Side-chain choices in a minibinder for an actinomycete cyclase

The target is a cyclase from Actinomycetes, possibly a single domain of the full protein. Its site combines a hydrophobic surface, formed by helices and neighboring strands and loops, with several positively charged side chains. The binder is a miniprotein of 73 residues.

Target sequence: MANFEVVTVVAAPPDQVFAVCLDAQAHTRSMASSSERAVDGKTSGELSLGDTVTFQARHFGLTWRLKARITAYDRPRRFVDEQESGPFKRWHHAHHFEPDGAGGTVMRDVIDFASPLGPVGRIVDRILLSRYMPHLIRVRNAYLAGTFG

Starting binder sequence: MNFSKKAKEFLALVAKMVANMDYMEEKYGIDFDGENATLTPEDQKIMDEVMGPTGEKWRKALDELLAEEAEAQ

Predicted starting complex, target first:
């Protein structure tokens, strides 16, 4: 089992940051360098509880697909997306949004994931993905923070 | 823990992918570990070129392991 947290301060109120993180088109723009596209499900507008979206993107010279579902929703403080179909054994991504006391938001991304193939997958998680996945979240977050700043 | 020959070959490819990440950081400044992460289209092109040959071998090895697991069920 692999887990990590990324904390990002964003110069916008929690309700705005929350809404942008649930906008499928904003997500694909934040990851455009990896050629990410929303290819199925709710590909535009703001996602709500129970909605799905399928993203396709390039990683490690290959094309990957991940279908994510919104499984928890408490606007504007928190939502969760989980893999419904994709390359992981499991993927759980909790998004937290708290006021920073100055009109902005402390955004916390808490991720718990695992690869398939048991012990082999645990090694992949430890040596490759525990380094790569936080990088992807930081890239997304830097883009989103920049759109407000 | 004793891994099959195919599992060992797969993991060797994963180790090479990690080494390729280190190479790209050293050679091209692509920062996988920094707090101020950026990924330009040029960075993605470099990543595709460096990782592509190993990635294709890695995917084939992965598919074989997944197929073996499915057959055992």
């Amino acid at each position: 089992m692999a887990n990590f947290e990324v904390v990002t301060v964003v110069a916008a109120p929690p309700d705005q940051v929350f809404a942008v993180c649930l906008d499928a088109q904003a997500h694909t723009r934040s990851m455009a360098s990896s050629s990410e596209r929303a290819v199925d499900g709710k590909t535009s507008g703001e996602l709500s509880l129970g909605d799905t979206v399928t993203f396709q993107a390039r990683h490690f010279g290959l094309t990957w697909r991940l279908k994510a579902r919104i499984t928890a929703y408490d606007r504007p403080r928190r939502f969760v997306d989980e893999q419904e179909s994709g390359p992981f054994k499991r993927w759980h991504h909790a998004h937290h949004f708290e006021p920073d006391g100055a009109g902005g938001t402390v955004m916390r991304d808490v991720i718990d994931f695992a690869s398939p193939l048991g012990p082999v997958g645990r090694i992949v998680d430890r040596i490759l993905l525990s380094r790569y996945m936080p990088h992807l979240i930081r890239v997304r977050n830097a883009y989103l923070a920049g759109t407000f700043g | 823990m004793n891994f099959s020959k195919k599992a060992k070959e797969f993991l060797a490819l994963v180790a090479k992918m990690v080494a390729n990440m280190d190479y790209m950081e050293e050679k091209y400044g692509i920062d996988f570990d920094g707090e101020n992460a950026t990924l330009t289209p040029e960075d993605q092109k470099i990543m595709d070129e460096v990782m592509g040959p190993t990635g294709e071998k890695w995917r084939k090895a992965l598919d074989e392991l997944l197929a073996e697991e499915a057959e055992a069920q």

All structures and outcomes here are computed, so they are plausible predictions that no experiment has checked.

In the starting design, the binder's first helix lies along the target's V120, I123, V124, I127 and L128 and reaches R131. The binder loop that follows passes the target's H135, R138, V139 and S33, and the second helix runs across the target's R58, F60, L62, W64 and L117. Each trial makes a replacement in the binder and is compared with the baseline, the best design up to that point.

What happens with D31E, which lengthens a loop aspartate whose backbone forms a hydrogen bond with the target's H135? The result is a predicted loss, and the starting design remains the baseline. Glutamate keeps both the charge and the backbone bond, so the contacts do not explain the difference. Perhaps the shorter aspartate better supports the shape of the loop.

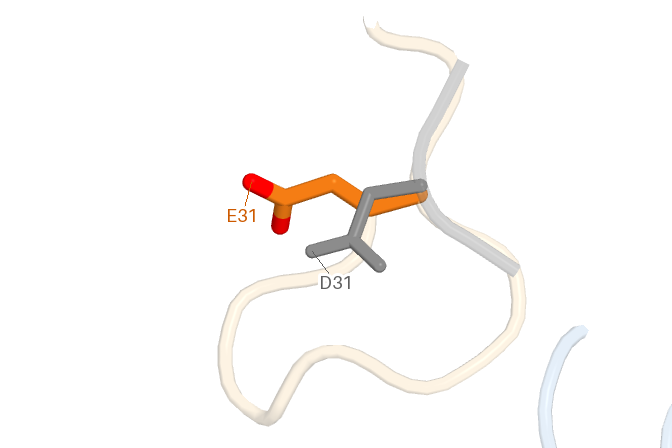
D31E in close-up, with the old side chain gray and the new one orange; target residues, blue in these views, are too distant to appear here. Throughout, dashed lines are the polar contacts of just the one model drawn; a bond that most other predictions lack is treated as absent in the text.

In the second helix, G55 only grazes the target's F60 and L62. How does G55V fare, placing a hydrophobic side chain beside them? It brings a predicted loss. Valine does settle against both residues, but the binder's L39 loses its backbone hydrogen bond to target S33, and its Q44 parts from target S34. The added bulk may shift the binder enough to trade distant contacts for local ones.

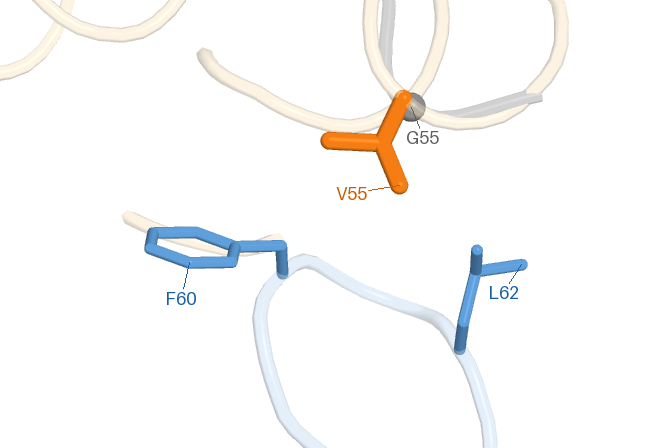
G55V beside the target's F60 and L62.

D22, in the first helix, forms a salt bridge with the target's R131. What follows from D22Q, which offers a neutral amide instead? The predicted loss is large. The variant cannot be placed reliably on the target, so its contacts are unknown. Glutamine can form hydrogen bonds but cannot balance arginine's charge, which suggests that the salt bridge helps anchor the binder.

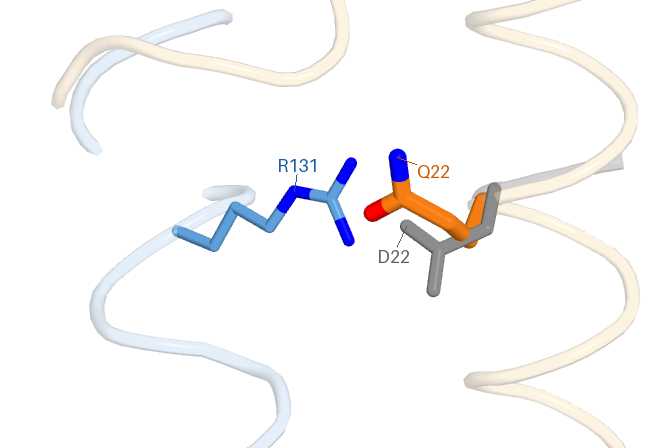
D22Q laid onto the earlier design's pose, with the target's R131.

The second helix has its own salt bridge, from D48 to the target's R58. What does D48H do? This trial ends in a predicted loss. Histidine rests against the arginine without forming a salt bridge. The binder's L39 gains contact with target H135, but the backbone bonds to target H135 and S33 disappear, as does the contact with target S34. A mostly neutral ring seems a poor substitute for a charge pair that may also keep the loop in position.

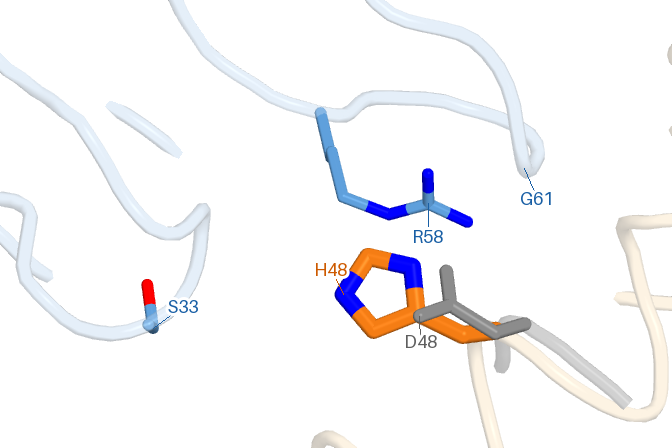
D48H with the target's S33, R58 and G61.

Back in the loop, D33 lies against the target's R131 and pairs with its charge. What if D33G takes the side chain away? A loss is predicted. Glycine gives up both interactions and only brushes the target's R138. The missing charge is a likely cause, though a more flexible loop could contribute.

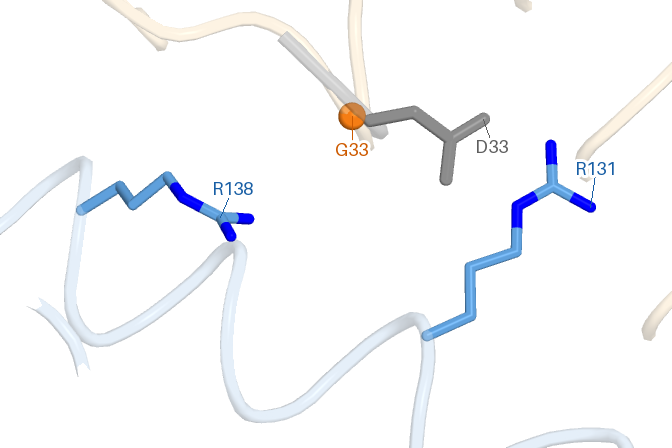
D33G near the target's R131 and R138.

The loop residue T38 makes faint contact with the target's V139. Does it matter if T38S removes its methyl group? The prediction is essentially unchanged, and the baseline keeps threonine. Serine sits at the fringe of the target's H135 and V139, so the methyl probably contributes little.

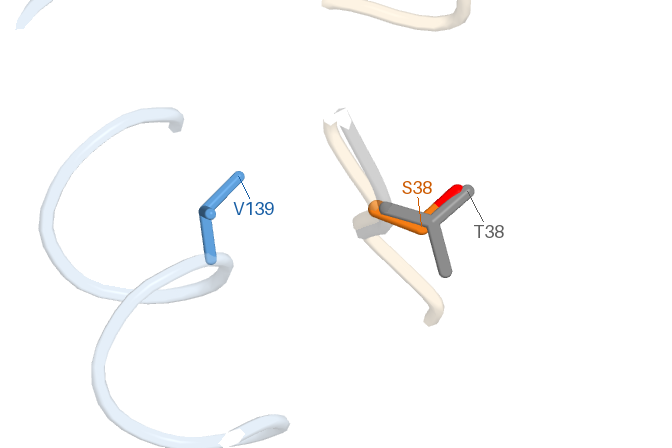
T38S next to the target's V139.

F10, in the first helix, rests on the target's V120 and V124. What comes of adding a hydroxyl to its ring with F10Y? The answer is a predicted gain, and this variant becomes the baseline. Tyrosine holds both valines and also reaches the target's L117, while the binder's W58 picks up contact with target F60. The slightly longer side chain appears to cover more of the hydrophobic surface while preserving the fit of the ring.

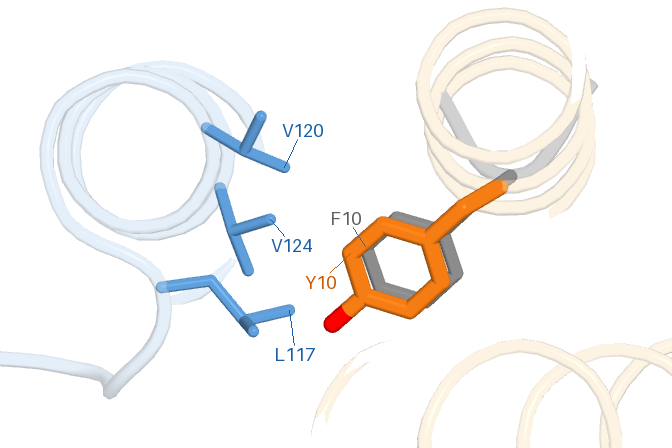
F10Y among the target's L117, V120 and V124.

Farther along that helix, M17 lies against the target's F60 and L128. How does M17L, an exchange of one hydrophobic residue for another, turn out? It yields a predicted gain and joins F10Y in the baseline. Leucine touches the same partners. Elsewhere, the binder's W58 gains target L128 and its M47 loses target Y132. Leucine has fewer rotatable bonds than methionine and suits a helix, so it may fill this space while giving up less freedom of movement.

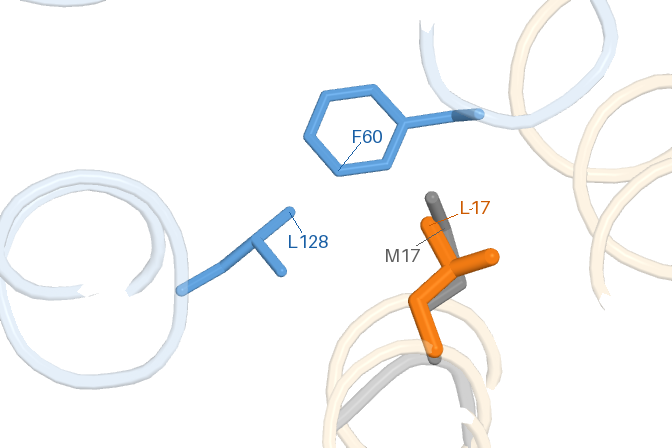
M17L with the target's F60 and L128.

The loop's F32 sits against the target's Y132 and H135, and in the current baseline its backbone forms a hydrogen bond with target R138. What does the larger ring of F32W bring? Neither gain nor loss is predicted, so phenylalanine stays. Tryptophan keeps the ring contacts and adds the target's R131, but the backbone bond is absent. These changes may roughly cancel.

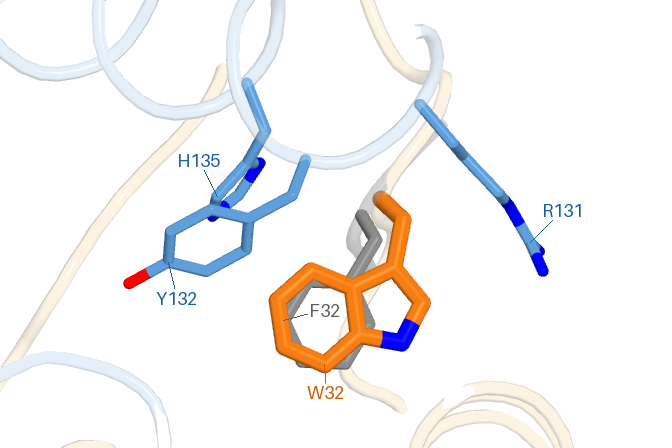
F32W alongside the target's R131, Y132 and H135.

What about D22Y, which puts an aromatic ring where aspartate pairs with the target's R131? Here the design suffers a large predicted loss, and no dependable arrangement of the complex emerges. Tyrosine can in principle stack against arginine, but like glutamine it is neutral and larger than aspartate. Both results point to a need for a compact negative charge, although they do not separate charge from size.

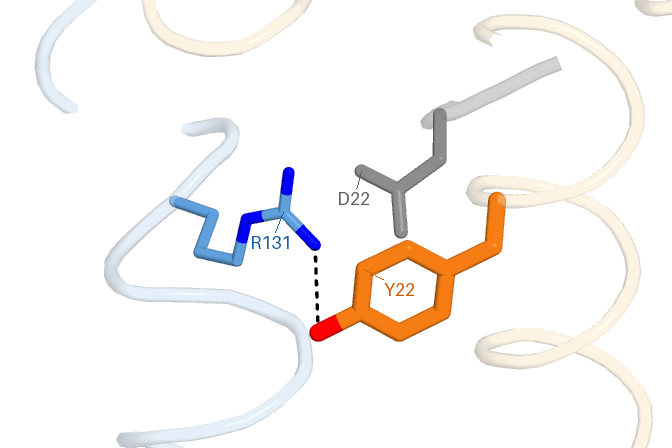
D22Y with the target's R131.

E25, about a helical turn away, also forms a salt bridge with the target's R131. How does the design respond when E25R reverses the charge? It registers a predicted loss. The new arginine lies close to the target's arginine, and the binder's L39 trades target V139 for H135. Repulsion in place of attraction is the simplest reading.

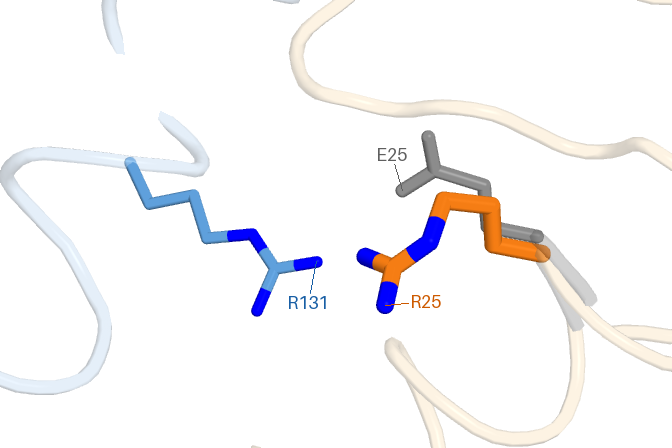
E25R near the target's R131.

G55 still makes only light contact with the target's F60 and L62. What happens when G55F supplies an aromatic ring? A large predicted loss follows. Phenylalanine presses against the target's H59, F60, L62 and W64, and further contacts appear elsewhere. However, the binder's D48 loses its salt bridge to target R58, while its M21 and D33 no longer lie snugly against target Y132 and R131, respectively. Valine costs something here and phenylalanine costs more, which suggests that glycine lets the helix approach closely and that added bulk displaces it.

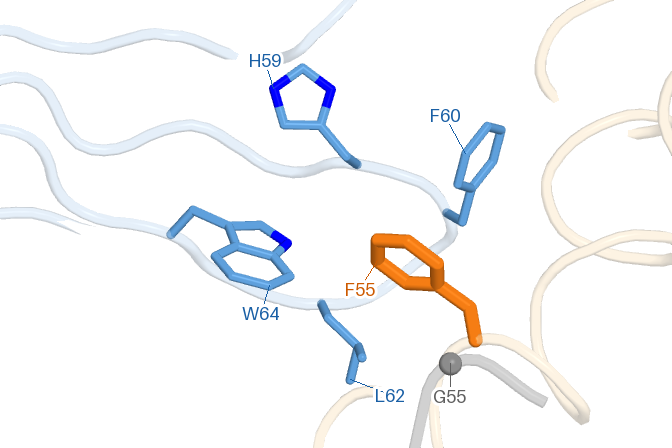
G55F among the target's H59, F60, L62 and W64.

A15, in the first helix, just reaches the target's I127. Does making it polar with A15S change anything? The prediction stays about level, and alanine is retained. Serine makes the same marginal contact, as one might expect at the rim of an interface, where a hydroxyl can face water.

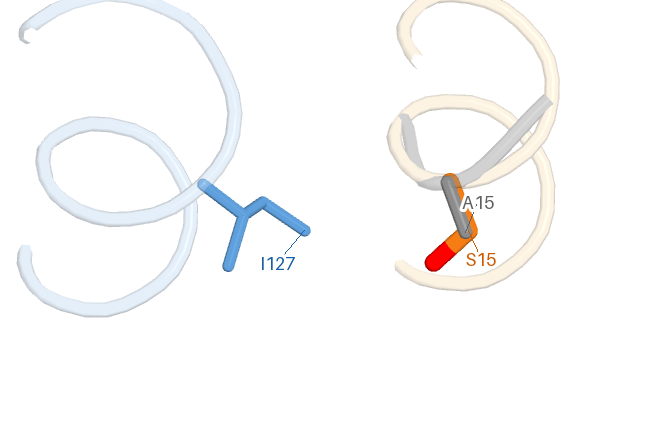
A15S beside the target's I127.

Its neighbor V14 sits firmly against the target's V124, I127 and L128. What is the effect of trimming it with V14A? This is a predicted gain, carried into the baseline alongside F10Y/M17L. Alanine only skims those same residues, so contact alone does not account for the result. It favors a helix more than valine does, and its smaller size may let the surrounding side chains settle more comfortably.

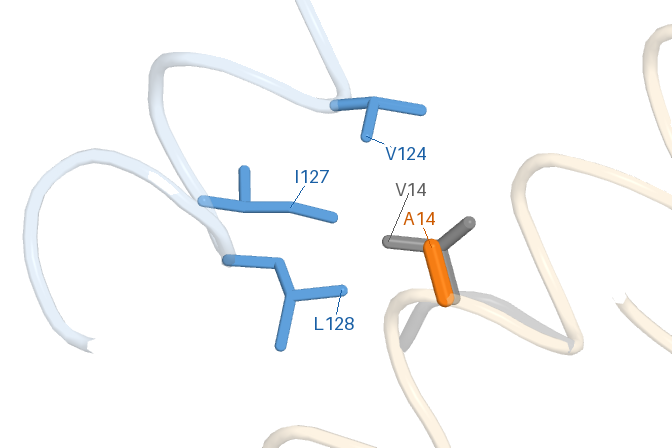
V14A facing the target's V124, I127 and L128.

L17 lies on the target's F60 and L128. How does shortening this side chain with L17V work out? The trial gives a predicted loss, so leucine remains. Valine still meets both partners, but the binder's W58 loses contact with target W64. Since methionine, leucine and valine all touch the same residues, shape probably decides among them. Valine has less reach and branches next to the backbone, which is less favorable in a helix.

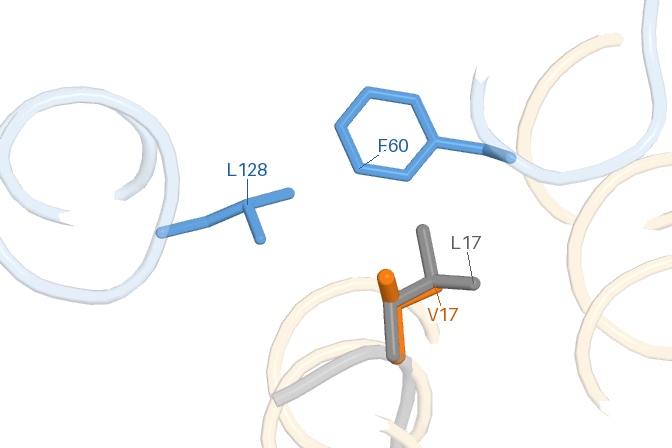
L17V with the target's F60 and L128.

What if A15, with its slight contact to the target's I127, takes a long, charged side chain through A15R? No appreciable change is predicted, and the baseline stands. Arginine likewise only grazes the isoleucine, while the binder's M1 gains contact with target P119. Tolerance of both serine and arginine suggests that this position points largely toward solvent.

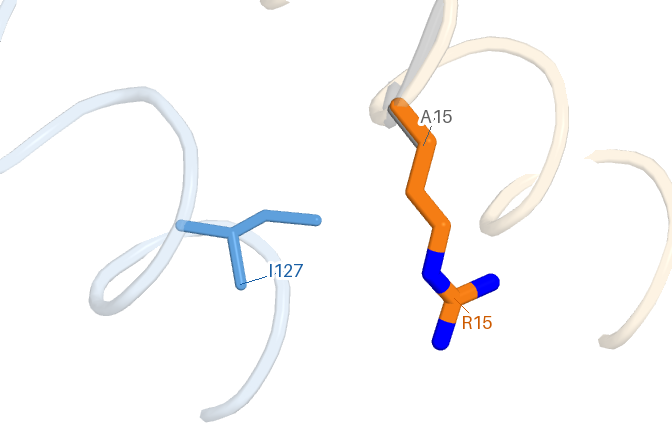
A15R beside the target's I127.

P41, near the start of the second helix, scarcely meets the target's S33. What does P41Q make of that position? The outcome is about even, and proline is kept. Glutamine makes fuller contact with the serine, but this peripheral interaction apparently adds little, or is offset by the removal of proline's rigidity.

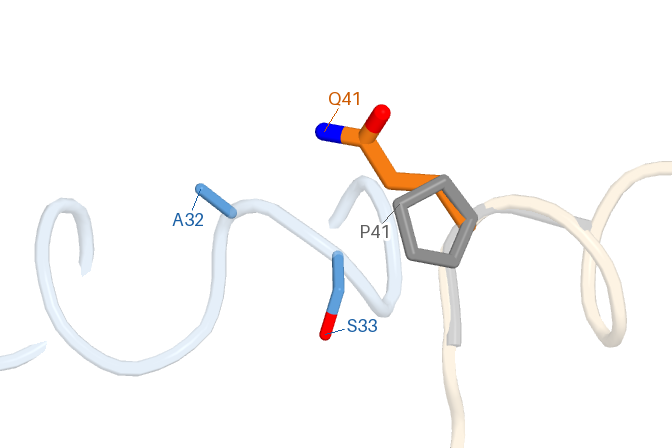
P41Q near the target's A32 and S33.

The best design of the series carries F10Y/V14A/M17L. It shows a large predicted gain over the start, and its interface is modelled with confidence.

Final binder sequence: MNFSKKAKEYLALAAKLVANMDYMEEKYGIDFDGENATLTPEDQKIMDEVMGPTGEKWRKALDELLAEEAEAQ

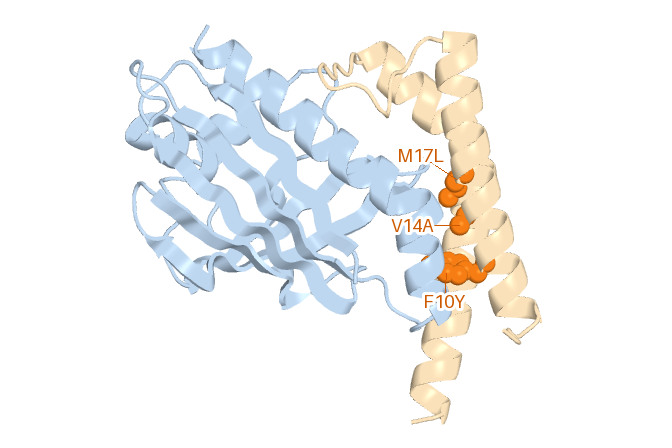
The whole final complex, with the target pale blue, the binder pale orange and the side chains of F10Y/V14A/M17L as orange spheres.

What, then, does this target want from a binder? Along the hydrophobic surface, the predictions favor carefully sized side chains on the first helix: tyrosine at 10 to span the target's L117, V120 and V124, a small alanine at 14, and leucine at 17 against the target's F60 and L128. The binder's F3, L11, V18, M21, M51, W58, L65 and L66 supply much of the remaining modelled packing, though no trial tests them directly.

At the charged parts of the site, the predictions favor acidic binder residues: D22 above all, together with E25 and D33 around the target's R131, and D48 opposite the target's R58. They also prefer aspartate to glutamate at binder position 31 and glycine at 55, while positions 15, 32, 38 and 41 tolerate the replacements tried. The changes they count against are removing or reversing those negative charges, shortening position 17 to valine, and adding bulk at 55, even when that bulk creates new contacts.